User: The target is the integron-associated effector binding protein domain-containing protein from Bacillales.

Target sequence: MAMERHPIRFDQVLTYQVEQRKEDWQEPFSRLESYILEQGVYQNGPVFFAFEPSAENPSTGLFTYYLPVNAPVEPDQGSGFGYVEHFHSGDALTMRQAEQEPDFDAAFKKVQDHAAREGIVIGDRYYCVLLRLYDDVIINLVVPLEGGRPE

Starting minibinder: SAVERFLALLKKDPDVVEELLDKAEEFVENGGTEKISAKVEDDGYEYYISFRAYNPDTDDVLLVVIELDEDGNYEWFNLKVSDGKITVIDR

Structure prediction before any mutation:
Amino acid sequence: MAMERHPIRFDQVLTYQVEQRKEDWQEPFSRLESYILEQGVYQNGPVFFAFEPSAENPSTGLFTYYLPVNAPVEPDQGSGFGYVEHFHSGDALTMRQAEQEPDFDAAFKKVQDHAAREGIVIGDRYYCVLLRLYDDVIINLVVPLEGGRPE
Amino acid sequence: SAVERFLALLKKDPDVVEELLDKAEEFVENGGTEKISAKVEDDGYEYYISFRAYNPDTDDVLLVVIELDEDGNYEWFNLKVSDGKITVIDR
């Protein structure tokens, strides 16, 4: 498992927020795909998401999906969709091939253990960057350093 | 850059260009709805190419390329097939 200092940056990013179970993390992709088709734009980078677990039931929480696109969009208010012109994770540790872990929390724990050993102070938030390859997906886990900000 | 590496690969390997152009044609013939993809390896990199969209006004086919190095680092970029050539898309 390789870890390195590698932030993510994307311009023209469609966002989508939804409260759902962690196991349902793949469900919104079809909605994102339908939206960009309807808007006449196309994907211009990998899709990624952040998960903020509920304190009361950590198997559920707020997902924010990010989809880089080739042109700006103006989502309807209240649709769950949003738009940011510039996204930057801030300085971050990236674990490549996080799909090899039992779940996202196990992958995050490994980043936490690595950061502790190296004296690197990380935040409590992570992004899952999805690379779809034929029938497989490769997931990179991106963990901002303490003080970093998602956009 | 990953785009420059891939374009250099295309310049030196006409069989890859022919494969991608044939698959772009197959993609259009299938109405742009069937998943068409290709994989190319060169100089320690793997390239995964997906054919994503067809624009009937320009006859362009949109390609997504993911480049992976031996350590699993990735680059993600778009290209297009236009007038029988594989070209860069300006943002």
């Amino acid at each position: 498992m390789a870890m390195e200092r590698h932030p993510i940056r994307f311009d023209q990013v469609l966002t989508y927020q939804v409260e759902q179970r962690k196991e349902d993390w793949q469900e919104p992709f079809s909605r994102l795909e339908s939206y960009i088709l309807e808007q006449g734009v196309y994907q211009n980078g990998p899709v990624f998401f952040a998960f903020e677990p509920s304190a009361e039931n950590p198997s559920t929480g707020l997902f924010t999906y990010y989809l880089p696109v080739n042109a700006p969009v103006e989502p309807d208010q209240g649709s769950g969709f949003g738009y940011v012109e510039h996204f930057h994770s801030g300085d971050a540790l990236t674990m490549r091939q996080a799909e090899q872990e039992p779940d996202f929390d196990a992958a995050f724990k490994k980043v936490q253990d690595h950061a502790a050993r190296e004296g690197i102070v990380i935040g409590d938030r992570y992004y899952c960057v999805l690379l779809r390859l034929y029938d497989d997906v490769i997931i990179n886990l991106v963990v901002p350093l303490e003080g970093g900000r998602p956009e | 850059s990953a785009v420059e590496r891939f374009l250099a690969l295309l310049k030196k390997d006409p069989d890859v260009v022919e494969e991608l152009l044939d698959k772009a044609e197959e993609f259009v013939e299938n109405g742009g709805t069937e998943k068409i993809s290709a994989k190319v390896e060169d100089d320690g990199y793997e390239y995964y190419i997906s054919f994503r969209a067809y624009n009937p006004d320009t006859d362009d086919v949109l390609l997504v390329v993911i480049e992976l190095d031996e350590d699993g680092n990735y680059e993600w970029f778009n290209l297009k097939v236009s007038d029988g050539k594989i070209t860069v898309i300006d943002r």

Reply: All structures and binding outcomes here come from computation, not measurement.

User: The first step gives the binder alanine in place of Glu29 and phenylalanine in place of Trp76. Does it gain or lose predicted affinity?

Reply: It loses predicted affinity. Helix position 29 has no stable target contact either way. Phe76, on the fourth strand, keeps tryptophan's contact with the target's Gln43–Pro46 loop and adds Leu131, so the contacts leave the loss unexplained. The starting design remains the parent sequence.

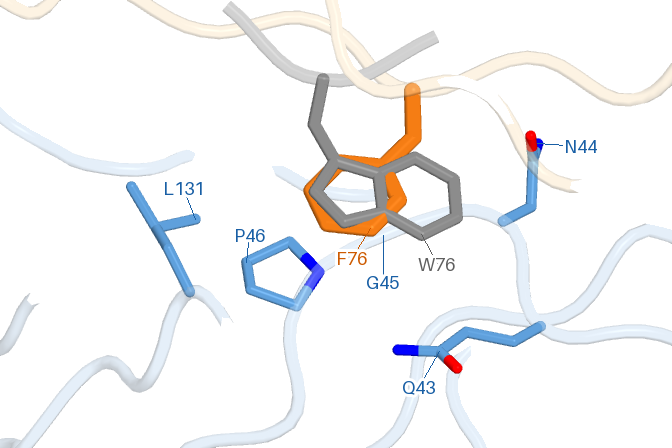
Phenylalanine in place of Trp76 beside target Gln43–Pro46 and Leu131, with the old side chain gray, the new orange and target residues blue. In every panel, a dashed line is a polar contact in that particular model; the description keeps to bonds found in a majority of the models.

User: Do leucine in place of Lys39 and tyrosine in place of Arg52 tighten or loosen the modelled complex?

Reply: They loosen it greatly in the model. Leu39, on the first strand, meets target Leu133 but loses lysine's contact and backbone hydrogen bond with Tyr134. Tyr52 lies against target Tyr42, whereas arginine grazed Gln43. The binder shifts, and despite new salt bridges, its Tyr48 and Ile66 leave target Leu133, a plausible cost.

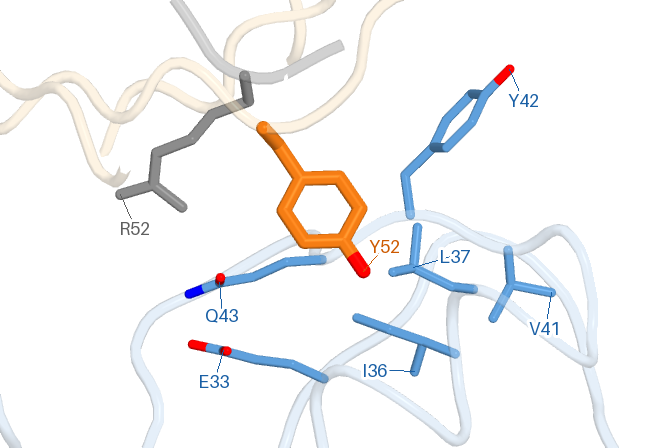
Tyrosine in place of Arg52, with target Glu33, Leu37, Tyr42 and Gln43.

User: Do valine in place of Ile66 and glutamate in place of Asp71 reduce predicted binding?

Reply: Yes, they reduce it in the prediction. Ile66, on the third strand, spans target Leu131 and Leu133, while the shorter valine reaches only Leu133. Loop residue Glu71 gains a backbone hydrogen bond to target Arg96 but sits near the like-charged Glu4. Thinner packing or repulsion could be responsible.

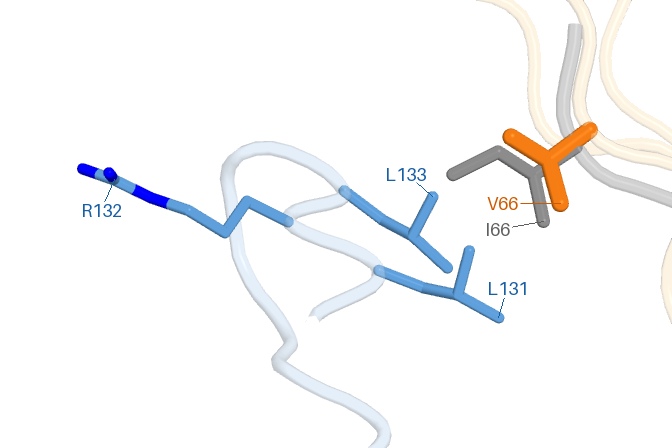
Valine in place of Ile66, with target Leu131, Arg132 and Leu133.

User: With alanine in place of Tyr48 and valine in place of Leu68, is predicted affinity gained or lost?

Reply: Much predicted affinity is lost. Ala48, on the second strand, still meets target Leu133 and Tyr134. Val68, on the third, rests on Leu133, where leucine brushed Leu131, Leu133 and Ile138. Both side chains shrink, so they probably cover this hydrophobic patch less fully.

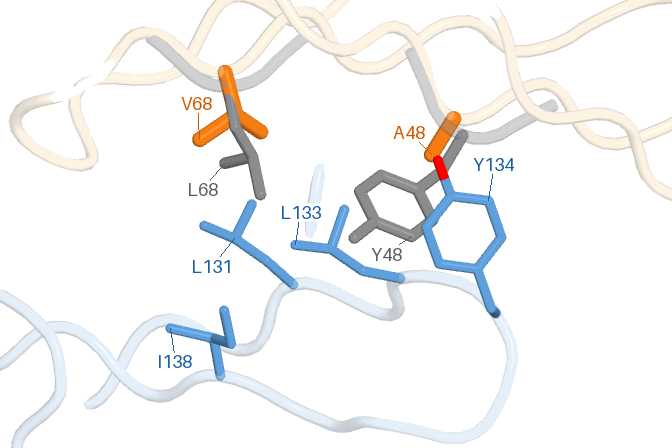
Alanine in place of Tyr48 and valine in place of Leu68, with target Leu131, Leu133, Tyr134 and Ile138.

User: What do arginine in place of Tyr48 and glutamine in place of Leu68 do to the modelled complex?

Reply: They loosen it severely in the model, which cannot place the binder reliably, so the new contacts are unknown. Charged and polar groups are costly to bury, and probably suit the surface around target Leu133 poorly.

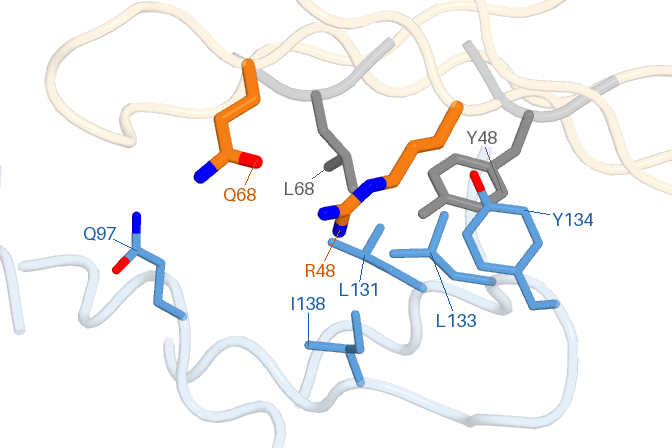
Arginine in place of Tyr48 and glutamine in place of Leu68, with target Leu131, Leu133, Tyr134 and Ile138.

User: Do aspartate in place of Ser50 and serine in place of Asn55 reduce predicted binding?

Reply: No, they increase predicted binding, and both enter the parent sequence. Neither old residue has a lasting target contact. Asp50, on the second strand, has none either, and loop residue Ser55 only skims target Leu37. The benefit may be indirect: binder Arg52 now hydrogen-bonds to target Gln43, and binder Tyr54 settles against target Tyr42.

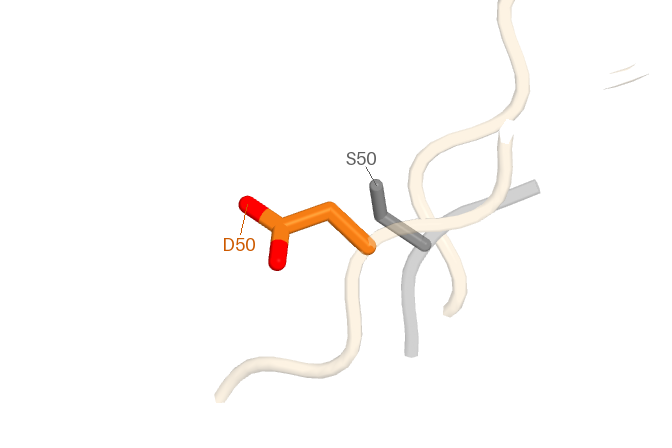
Aspartate in place of Ser50, with no target residue near enough to draw.

User: How does predicted affinity respond to glutamate in place of Ser37 and phenylalanine in place of Trp76?

Reply: Predicted affinity falls sharply. Glu37, on the first strand, keeps serine's contact with target Tyr134 but brings negative charge near Asp135. Phe76 trades target Gln43 for Leu131, and binder Asn78 loses target Tyr42 and its hydrogen bond to Asn44. Repulsion and a weakened hold on that loop may both contribute.

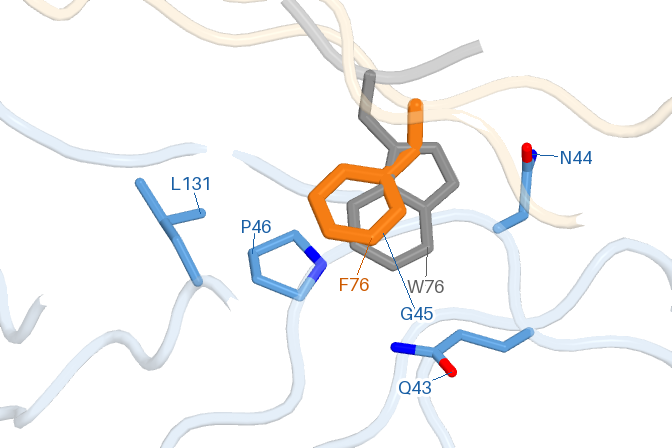
Phenylalanine in place of Trp76, with target Gln43–Pro46 and Leu131.

User: Is the modelled complex tighter or looser with glutamate in place of Arg52 and threonine in place of Leu68?

Reply: The modelled complex is far looser, with no dependable binding arrangement. The edits reverse the charge of a residue that hydrogen-bonded to target Gln43 and remove a leucine lightly contacting target Leu133. Either could matter.

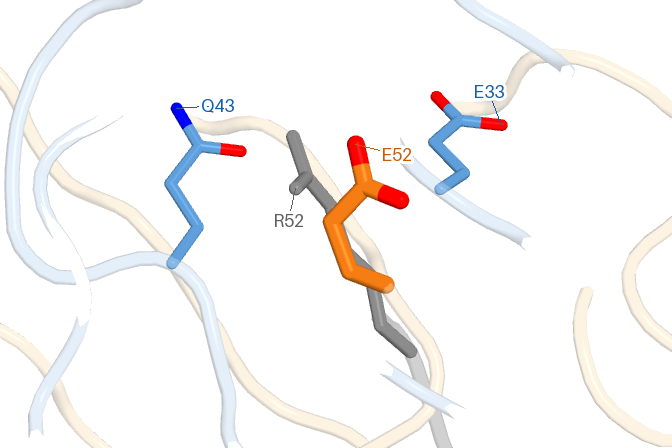
Glutamate in place of Arg52, with target Glu33 and Gln43.

User: Do proline in place of Ala53 and phenylalanine in place of Trp76 reduce predicted binding?

Reply: No, predicted binding holds, and the parent sequence stays. Pro53, on the second strand, sits more fully against target Leu37 than alanine did, and Phe76 preserves the contacts with target Gln43–Pro46. Binder Arg52 gains a salt bridge to target Glu33 but nears the positive Arg132. A smaller ring at 76 seems tolerable here.

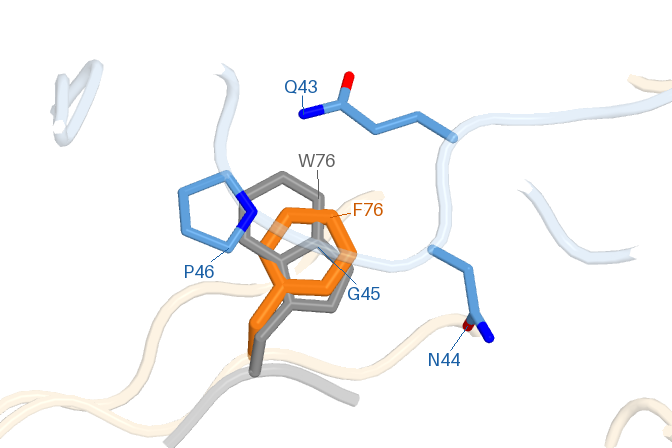
Phenylalanine in place of Trp76, with target Gln43–Pro46.

User: Do phenylalanine in place of Tyr54 and phenylalanine in place of Leu62 gain or lose predicted affinity?

Reply: They lose a great deal of predicted affinity. Loop position 54 and third-strand position 62 contact target Tyr42 before and after, so the contacts offer no explanation. Crowding by the larger residue at 62 is one possibility.

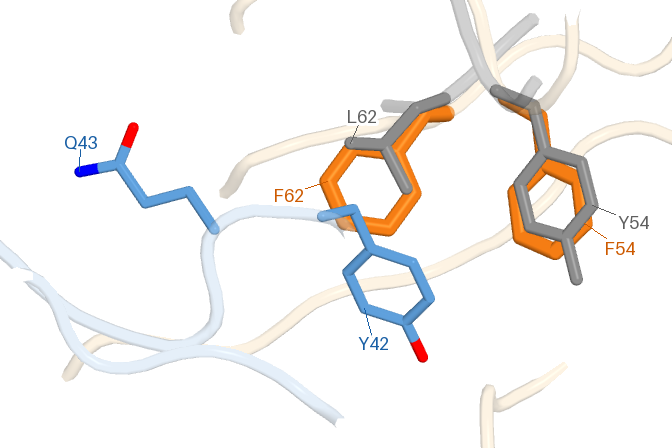
Phenylalanine in place of both Leu62 and Tyr54, with target Tyr42 and Gln43.

User: In the model, do leucine in place of Asn78 and methionine in place of Ile89 tighten or loosen the complex?

Reply: They loosen the modelled complex markedly. Asn78, on the fourth strand, touches target Tyr42 and hydrogen-bonds to Asn44 and the Gln43 backbone. Leucine's side chain cannot make those bonds and merely rests against Asn44, a likely cost. Met89 keeps isoleucine's contact with target Tyr42, though binder Tyr54 loses its own.

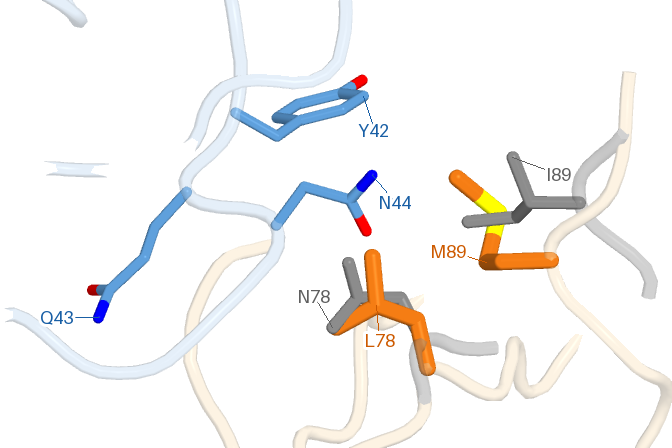
Leucine in place of Asn78 and methionine in place of Ile89, with target Tyr42, Gln43 and Asn44.

User: Do glutamine in place of Arg52 and tyrosine in place of Asn78 reduce predicted binding?

Reply: Yes, predicted binding drops steeply, and the binder's placement becomes uncertain. Both original residues hydrogen-bonded to target Gln43. A bulky tyrosine may not fit where the compact amide did, but the edits' effects cannot be separated.

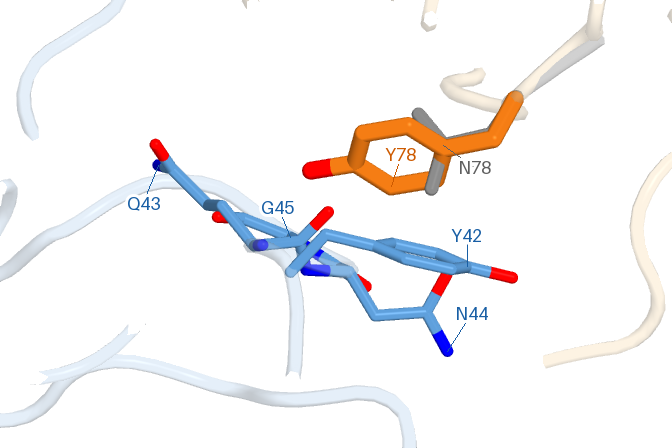
Tyrosine in place of Asn78, laid onto the earlier design's pose, with target Tyr42–Gly45.

User: What happens to predicted affinity with isoleucine in place of Leu62 and phenylalanine in place of Tyr74?

Reply: There is a large predicted loss. Ile62 still meets target Tyr42, and Phe74, on the fourth strand, still meets target Pro46 and Leu131. Binder Gly72 gains a backbone hydrogen bond to target Arg96, while binder Asn78 slips off Tyr42. These small changes hardly explain the drop, though leucine's shape or tyrosine's hydroxyl may matter.

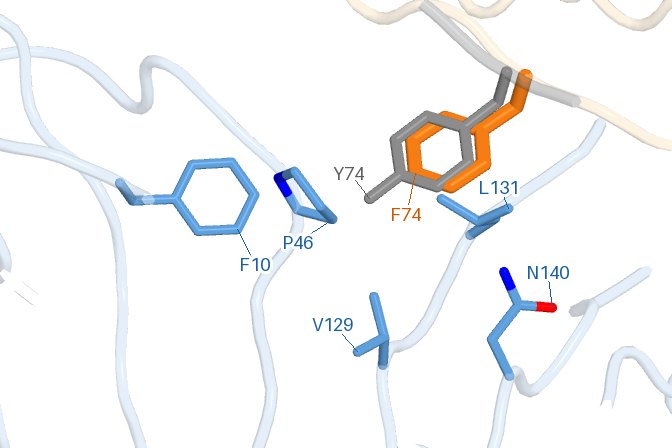
Phenylalanine in place of Tyr74, with target Phe10, Pro46, Val129, Leu131 and Asn140.

User: Do isoleucine in place of Tyr54 and tyrosine in place of Asn73 tighten or loosen the modelled complex?

Reply: Neither; the modelled complex is about as tight, and the parent sequence stays. Ile54 leaves target Tyr42 and only brushes Leu37. Tyr73, on the fourth strand, exchanges a hydrogen bond to target Arg96 for one to Glu4 and lies against both. Gains and losses may cancel, or neither position is demanding.

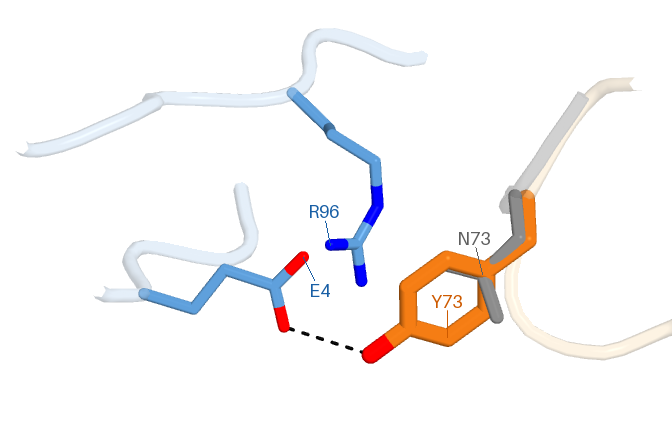
Tyrosine in place of Asn73, with target Glu4 and Arg96.

User: Do isoleucine in place of Pro56 and threonine in place of Asn78 reduce predicted binding?

Reply: Yes, they greatly reduce it in the prediction. Loop residue Ile56 makes firmer contact with target Leu37 than proline did, but Thr78 only grazes target Tyr42 and Gln43. Asparagine's hydrogen bonds vanish again, suggesting that a small polar substitute is not enough.

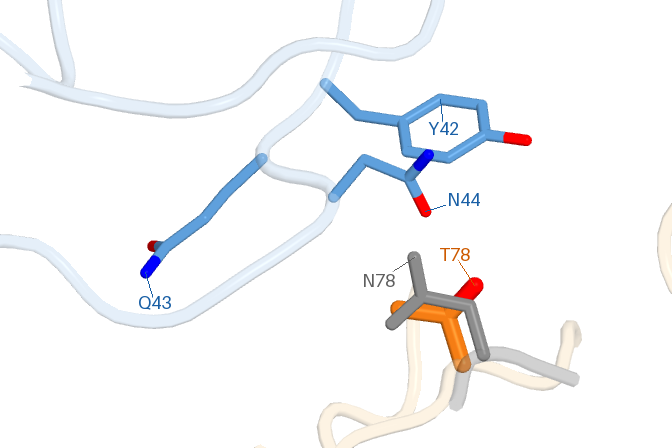
Threonine in place of Asn78, with target Tyr42, Gln43 and Asn44.

User: Does the binder gain or lose predicted affinity with leucine in place of Ala53 and arginine in place of Tyr74?

Reply: It loses heavily in predicted affinity. Leu53 improves the contact with target Leu37, but Arg74 abandons target Pro46 and Leu131 to hydrogen-bond with Asn140. The binder shifts, and its Ile66, Trp76 and Asn78 each lose contacts. Tyrosine's ring may help seat the sheet on this nonpolar surface.

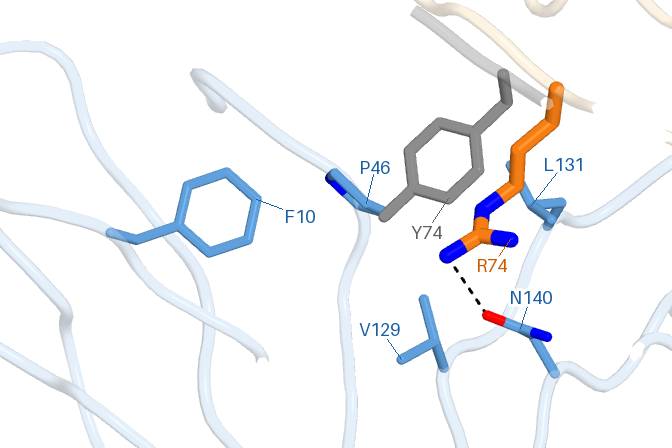
Arginine in place of Tyr74, with target Phe10, Pro46, Val129, Leu131 and Asn140.

User: Do lysine in place of Pro56 and asparagine in place of Val64 tighten or loosen the modelled complex?

Reply: They tighten the modelled complex, and both join the parent sequence. Where proline skimmed target Leu37, Lys56 forms a salt bridge with Glu38. Asn64, on the third strand, lightly meets target Gln43, which valine did not. Binder Arg52 swaps its Gln43 hydrogen bond for a salt bridge with target Glu33, though near the positive Arg132. Pairing with these acidic helix residues plausibly helps, but neither edit is tested alone.

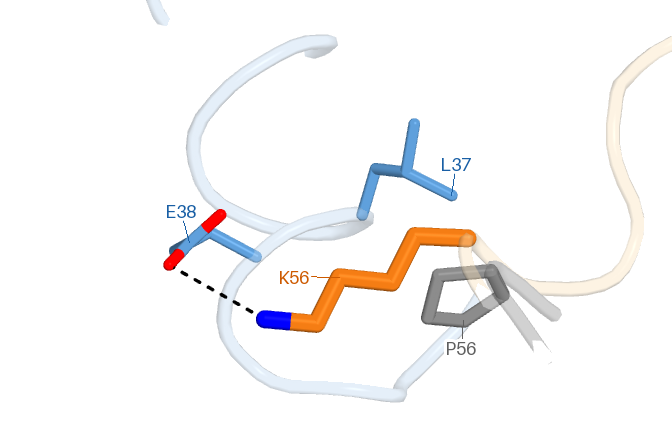
Lysine in place of Pro56, with target Leu37 and Glu38.

User: On this parent sequence, do alanine in place of Glu29 and phenylalanine in place of Trp76 reduce predicted binding?

Reply: No, predicted binding holds, and neither edit is kept. Position 29 still makes no stable contact, and Phe76 retains target Gln43–Pro46, though binder Ile66 loses target Leu133. The same pair hurt the starting design, so its effect appears to depend on the surrounding sequence.

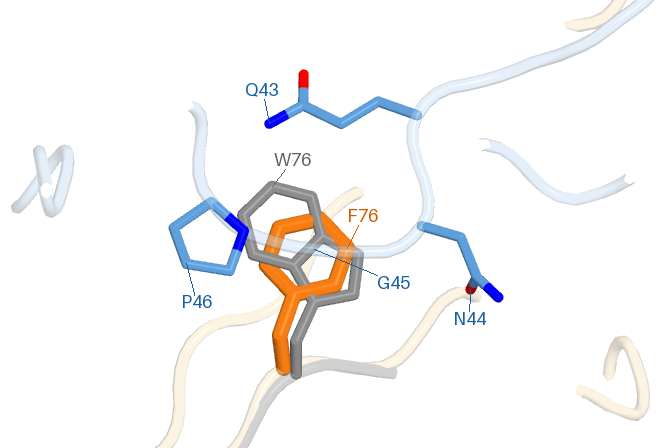
Phenylalanine in place of Trp76, with target Gln43–Pro46.

User: Which design is best overall, and what does this target want from a binder?

Reply: The best carries aspartate in place of Ser50, serine in place of Asn55, lysine in place of Pro56 and asparagine in place of Val64. It is predicted to bind far better than the start, with a confidently modelled interface.

Its sequence is: SAVERFLALLKKDPDVVEELLDKAEEFVENGGTEKISAKVEDDGYEYYIDFRAYSKDTDDVLLNVIELDEDGNYEWFNLKVSDGKITVIDR

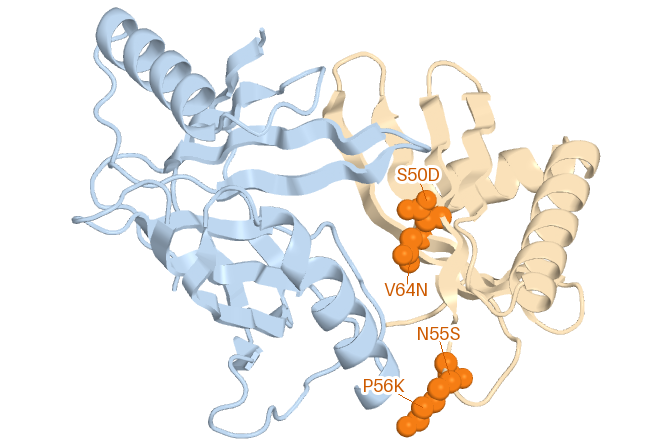
The whole final complex, with the target pale blue, the binder pale orange and side chains that differ from the start as orange spheres.

The predictions favor full-sized hydrophobic side chains at binder positions 48, 66 and 68, covering target Leu131, Leu133 and Tyr134, along with tyrosine at 74 over target Pro46 and Leu131. Along the target's Tyr42–Pro46 loop, they favor leucine at binder position 62, an aromatic ring at 76 and a hydrogen-bonding asparagine at 78. Positive residues at binder positions 52 and 56 complement target Glu33 and Glu38, while 54 and 73 appear more flexible.

The predictions argue against shrinking the hydrophobic side chains at 48, 66 and 68, making them polar, replacing Arg52 or Asn78, and placing acids near target Glu4 or Asp135. Because the edits come in pairs, each single-position preference remains an inference.